A binding site made of β-strands and loops poses a chemical problem: greasy side chains lie among hydroxyls, amides and carboxylates, and a binder must cover the first kind without stranding the others away from water. The target here is a peptidase C58 YopT-type domain-containing protein from Bradyrhizobium, and the binder is a nanobody. All structures and outcomes below are computed, and none is measured.

The target sequence is: MEEAGLEPAGEEKRFAFGKSSNVKSMVNEINEDGSNHLLSLYFAEGGAHTVATSASNGTTTLFDPNYGEFTVRSDPDQMASLLQSLANRYRNPNGQHLSTITTQRMQ

The starting nanobody is: EVQLQASGGGLVQAGGSLRLSCAASGSSGMVYIMAWYRQSPGKERELVAKSFFRNTKYADSVKGRFTISNDAAKNTVDLQMNSLKPEDTAVYYCNARVYKGSGYTATNSDVWGQGTQVTVSS

Computed backbone of the complex, before any changes:
Amino acid sequence: MEEAGLEPAGEEKRFAFGKSSNVKSMVNEINEDGSNHLLSLYFAEGGAHTVATSASNGTTTLFDPNYGEFTVRSDPDQMASLLQSLANRYRNPNGQHLSTITTQRMQ
Amino acid sequence: EVQLQASGGGLVQAGGSLRLSCAASGSSGMVYIMAWYRQSPGKERELVAKSFFRNTKYADSVKGRFTISNDAAKNTVDLQMNSLKPEDTAVYYCNARVYKGSGYTATNSDVWGQGTQVTVSS
């Protein structure tokens, strides 16, 4: 079977969400053409939530089971803005403050 | 807890078609990898097709004949089986790998539906 994106590959990586250099590094990885990832969103109050990403043909789609699908160009600024918008949805009204994102490549 | 309900099996002549359906219930807000497996008498359960988001994977023996599709709004995954052969005769099982909250392990939850018999006569 040559089709990919359905099995964990490599080690999970951890990024602090409040640091722009960490976010840039993470979104560059998420935006790699042909890549798929699971992202675990960890909140300062405790708890975590998982979303999925798929990058293809110059766009990246994020699927959040709570809020649906979002597609942006595979551009670091657009992807960072999407992640910040998602973080805002968990902060208001729920009071959940996103602190750490981990990424797991799916291949 | 997530529960899976599979349906759509039956008896069909070779060359015919069947559509299997698997509905997931019990929790919203979960990320799923949905799959169909099958098991013939005396053989081990084998993967037929997997779906995750927009990605699919098929066993070589069914490529070009079977199509997996999902409907996120209904939490269902279907397996359209065309050009059926007697070798496709098996009990078909749907499976979900469920990710919620702390979903960075592949062993976090595997959920299985009950099997549905597919019989292809020559």

Numbering runs sequentially along each chain, with no antibody scheme. Residues are the binder's unless marked as the target's. Each round modifies the parent sequence, the best design so far.

Round 1 makes the swap N55→D in CDR2, which is predicted to be damaging. N55 hydrogen-bonds to target N36. The aspartate variant cannot be placed reliably on the target, so there are no new contacts to explain the loss.

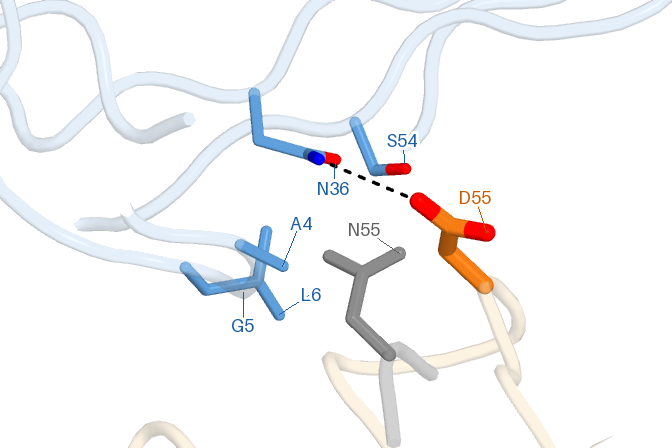
N55→D near target L6, N36 and S54, with the old side chain gray, the new one orange and target residues blue. Throughout, dashed lines are the polar contacts of just the one model drawn; the text counts only contacts that most of the models share.

In round 2, G101→H in CDR3 is predicted to be tolerated, without gain. Glycine only grazes the target, whereas histidine hydrogen-bonds to target S40, Y42 and T50. The pose also shifts: M30 gains packing while V31 and F52 lose some, so the changes may cancel. The parent sequence stays.

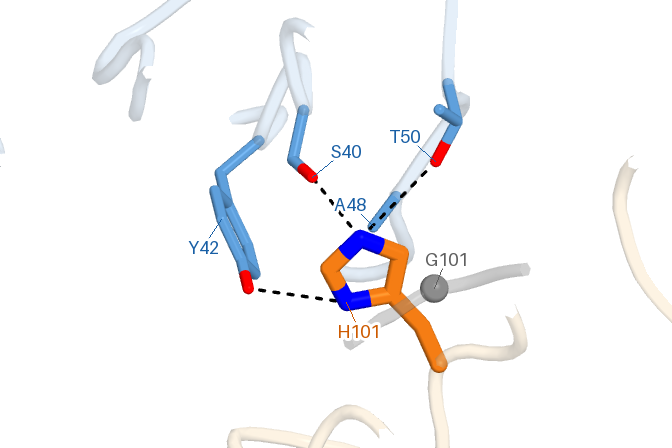
G101→H with target S40, Y42, A48 and T50, the old binder overlaid on the new pose.

Round 3 combines Y99→R/Y104→G in CDR3, and the variant is predicted to bind more tightly. Y99 lies against target L38, while arginine forms a salt bridge with target E12 and a hydrogen bond to target S40. Position 104 gives up its packing on target E12. The binder shifts, and M30 replaces V31 against target T50 and P65, also reaching target F63. Arginine plausibly suits its polar partners, but this round cannot apportion credit. Both swaps enter the parent sequence.

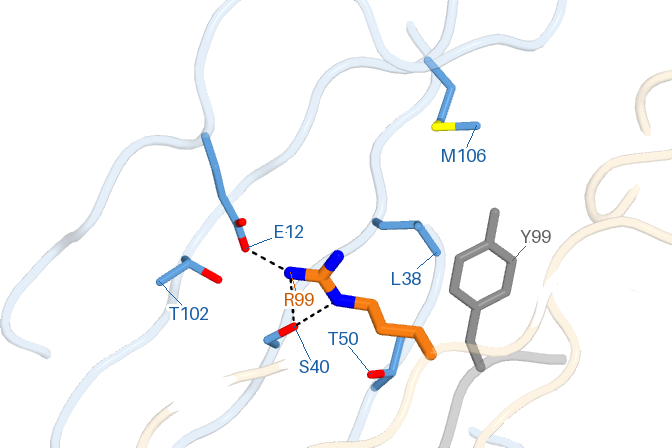
Y99→R with target E12, L38, S40 and T50.

S51→Y, the CDR2 swap of round 4, leaves the score about level and is not kept. Serine just brushes target L6, and tyrosine finds no lasting contact. A bigger side chain offers little if it has no partner.

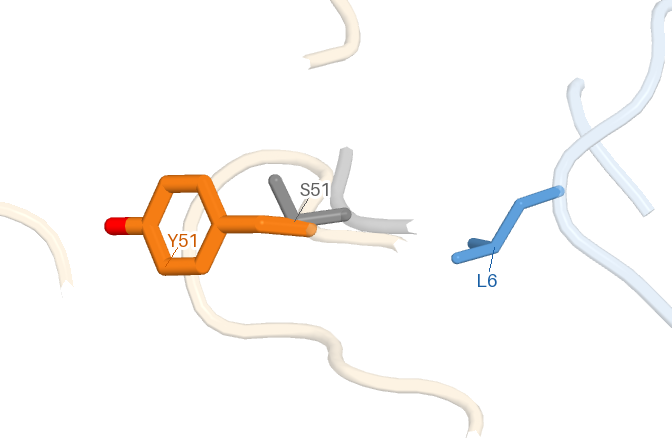
S51→Y beside target L6.

Round 5 tries K50→Y in CDR2, which is predicted to bind more weakly. Lysine packs on target L6, hydrogen-bonds to the backbone of target G5 and pairs with target E7. Tyrosine packs on target G5 and L6 but makes neither polar link, and N55 loses its bond to target N36. This acidic loop of the target probably favors a flexible, positive side chain.

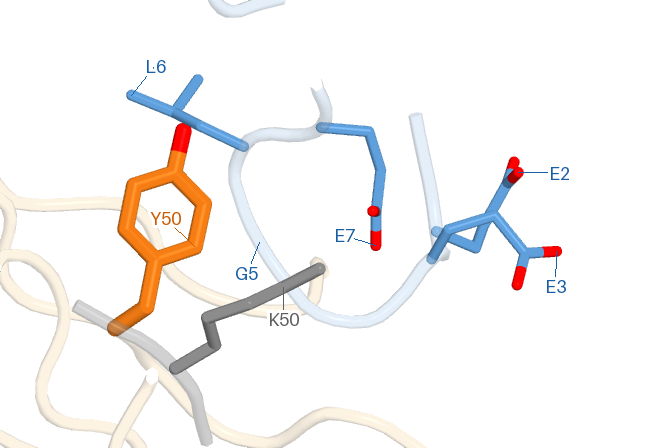
K50→Y with target E3, G5, L6 and E7.

In round 6, R97→H in CDR3 is predicted to be neutral, and arginine stays. Its salt bridge with target E7 disappears, and histidine makes no steady contact. The bridge appears dispensable, perhaps because K50 also pairs with that glutamate.

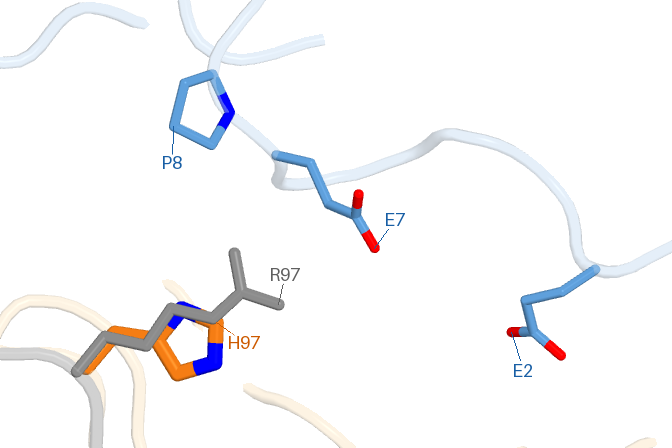
R97→H with target E2, E7 and P8.

With R99→G in round 7, the design is inferior by the score. Glycine cannot maintain the bonds to target E12 and S40, and merely skims target T50. The pose moves, giving K100 new contacts but costing Y32, K50 and F53 some of theirs. R99 seems to help position the whole binder.

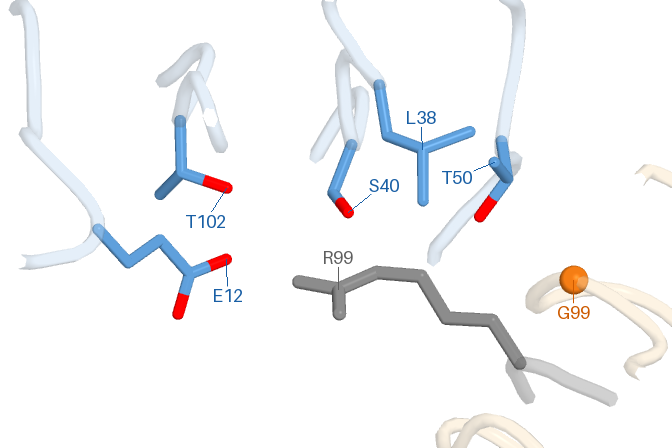
R99→G with target E12, L38, S40 and T50.

Round 8 pairs I33→R/F52→I, in CDR1 and CDR2, and is predicted to be severely damaging. I33 lightly touches target L6 and M106, while F52 nestles among target L6, N36, L38, A52 and M106. No dependable pose remains. Either adding charge beside this largely nonpolar patch or removing the ring could be responsible.

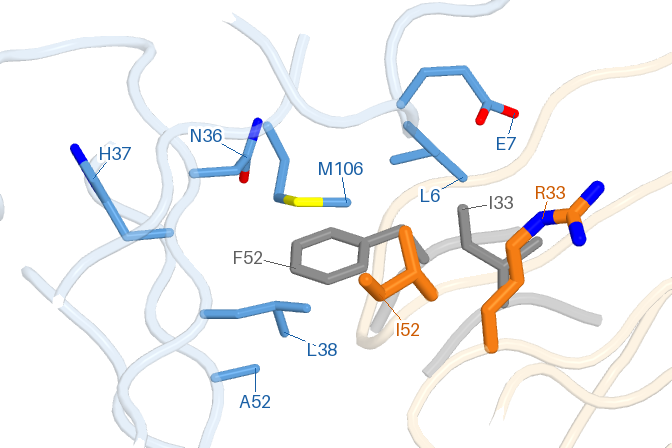
I33→R/F52→I with target L6, L38, A52 and M106.

Round 9 brings Y32→F in CDR1, predicted to make little difference. Both rings rest on target L38 and M106, so the hydroxyl appears unimportant. The parent sequence keeps tyrosine.

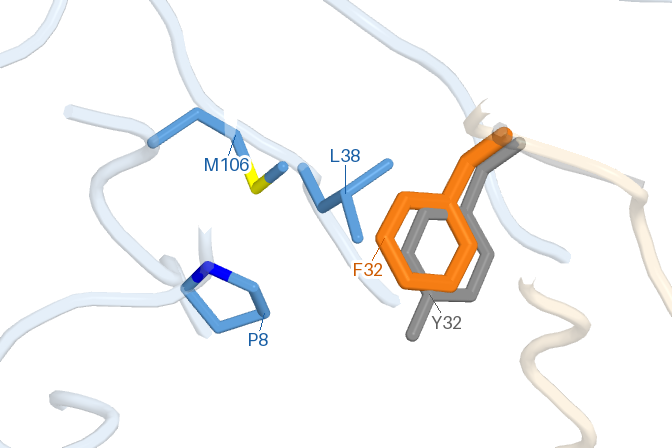
Y32→F with target P8, L38 and M106.

F52→Y, in round 10, is predicted to bind far more weakly. Phenylalanine's snug contacts give way to a complex that cannot be modelled with confidence. The only addition is a hydroxyl, which may be hard to accommodate among target L6, L38, A52 and M106.

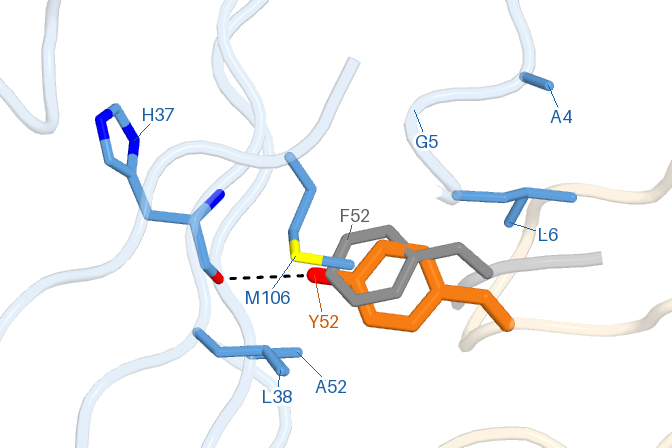
F52→Y with target L6, H37, L38, A52 and M106.

In round 11, F53→L in CDR2 is predicted to be advantageous. The ring spans target T53, S54, T61, F63 and E69. Leucine touches a smaller set, target A52, T53 and F63, and M30 also reaches target A52. The smaller side chain may let the binder settle better against the strands. L53 joins the parent sequence.

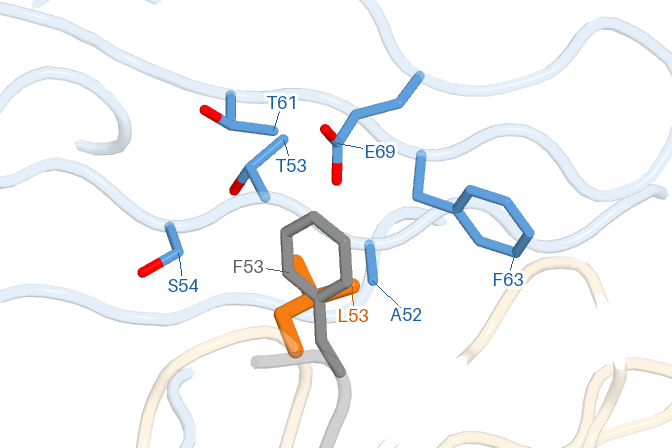
F53→L with target A52, T53, F63 and E69.

Round 12 returns to N55→D, and the result is superior by the score. Aspartate keeps the hydrogen bond to target N36 and the packing on target L6, and now packs on target N36 too. F52 gains contact with target H37, and L53 and R54 with target T61, although R54 loses its salt bridge to target E69. D55 is carried forward. The same swap lost in round 1, so its value apparently depends on the intervening changes at positions 53, 99 and 104.

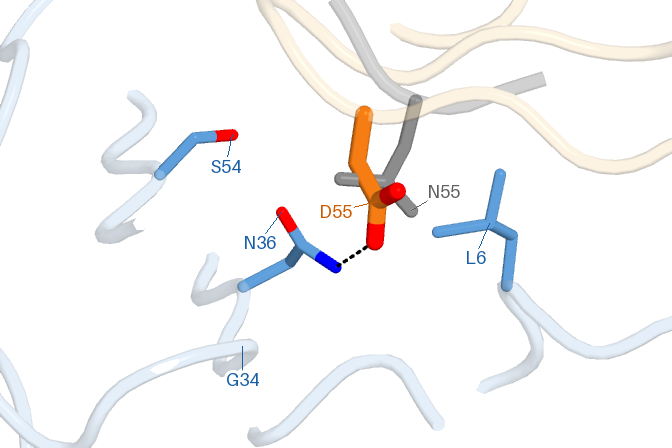
N55→D with target L6, G34, N36 and S54.

Round 13 tests G103→N in CDR3, which is predicted to be tolerated but is not adopted. Fleeting contact with target Y42 and A48 becomes equally light contact with target G46 and G47.

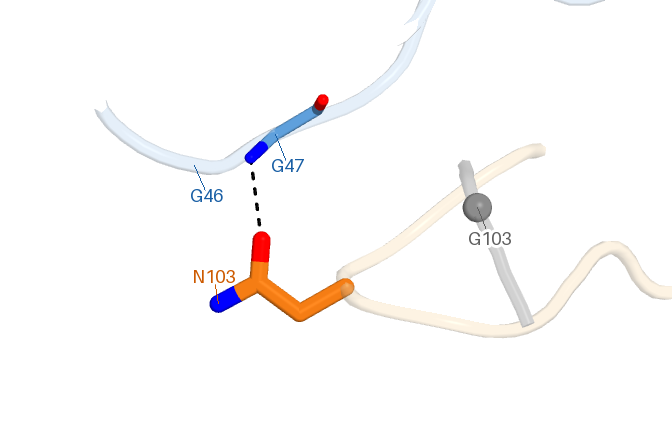
G103→N near target G46 and G47, the old binder overlaid on the new pose.

G103→W, in round 14, is predicted to leave binding about the same, and glycine remains. Even this large ring only grazes target G46, G47 and A48. Position 103 seems to lie at the rim, where size matters little.

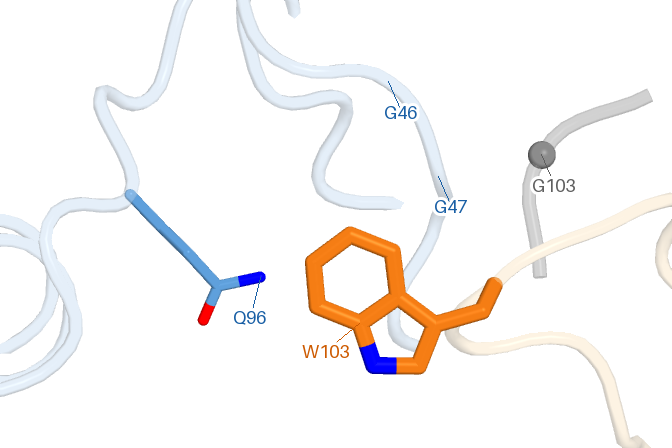
G103→W near target G46, G47 and Q96, the old binder overlaid on the new pose.

Round 15 introduces L53→I/R99→F, a pair predicted to bind much more weakly. Isoleucine retains all of leucine's partners. Phenylalanine gives up the hydrogen bonds that R99 now makes to target S40 and T50, and lies on target L38 and M106 instead. V31 also displaces M30 from target T50, V51 and P65. Losing arginine is the likelier cause, given round 7, but isoleucine's different branching is never tested alone.

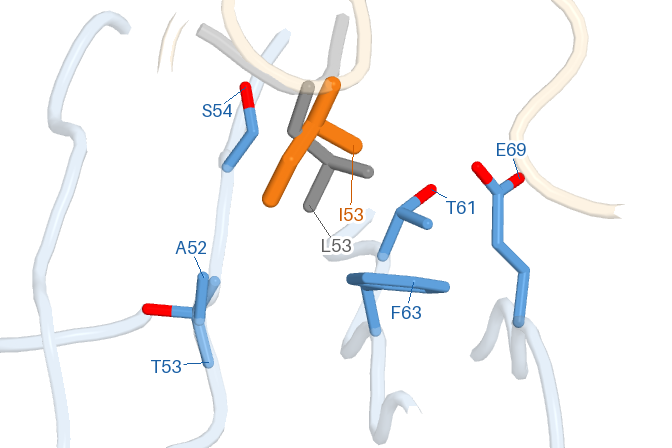
The L53→I swap with target A52, T53, S54, T61 and F63.

Round 16 revisits F52→Y on the current parent sequence, where it is inferior by the score. Tyrosine keeps most of the packing and hydrogen-bonds to the backbone of target H37, but packing on that residue and a backbone bond to target S54 are lost. Even with a partner, the hydroxyl seems not to repay the cost of fitting it in.

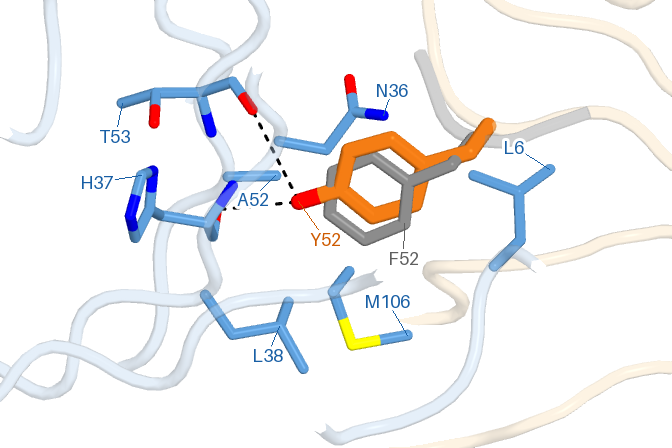
F52→Y with target L6, N36, H37, L38, A52 and M106.

In round 17, R54→K in CDR2 is predicted to be neutral. Both residues pack on target S54 and T61. Lysine trades a hydrogen bond to target T61 for a backbone bond to target S54 and a salt bridge with target E69, apparently an even exchange. Arginine is retained.

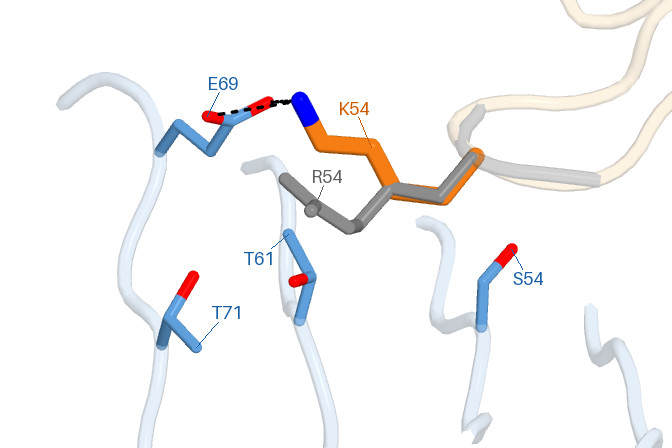
R54→K with target S54, T61, E69 and T71.

Round 18 makes M30→F in CDR1, which is predicted to bind more tightly and becomes the parent sequence. Both side chains touch target T50, V51, A52, F63 and P65, so the list of partners does not explain the gain. A rigid ring may cover this mostly nonpolar surface better than flexible methionine does.

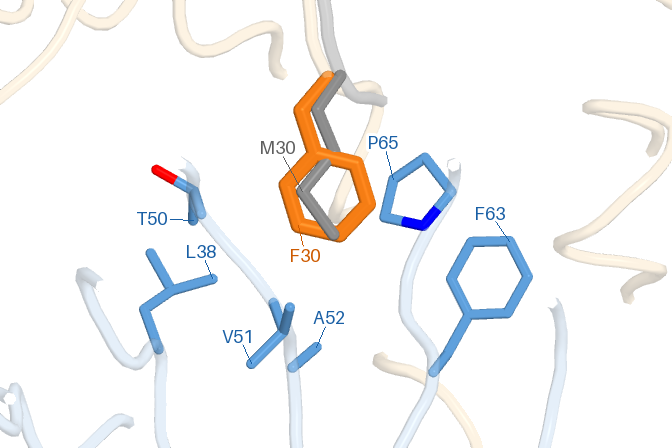
M30→F with target T50, V51, A52, F63 and P65.

The best design overall carries M30→F/F53→L/N55→D/Y99→R/Y104→G. It is far superior to the start by the score, and its interface is modelled with confidence.

Its sequence is: EVQLQASGGGLVQAGGSLRLSCAASGSSGFVYIMAWYRQSPGKERELVAKSFLRDTKYADSVKGRFTISNDAAKNTVDLQMNSLKPEDTAVYYCNARVRKGSGGTATNSDVWGQGTQVTVSS

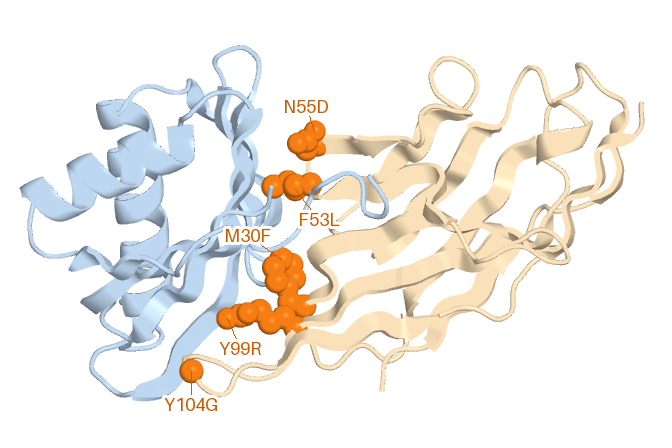
The final complex, with the target pale blue, the binder pale orange and the changed side chains as orange spheres.

For this target, the predictions favor a nonpolar center with polar anchors around it. The center needs phenylalanine at binder position 52, among target L6, L38, A52 and M106. It prefers phenylalanine to methionine at 30 and leucine to phenylalanine at 53, both against target A52 and F63, and accepts either tyrosine or phenylalanine at 32. The favored anchors are K50 at the target's acidic loop, R99 near target S40 and T50, and, once the other swaps are present, D55 at target N36. Either basic residue serves at 54, while the swaps tried at 51, 97, 101 and 103 offer no predicted gain. The changes to avoid are a hydroxyl on the ring at 52, tyrosine at 50, glycine at 99, and the pairs I33→R/F52→I and L53→I/R99→F.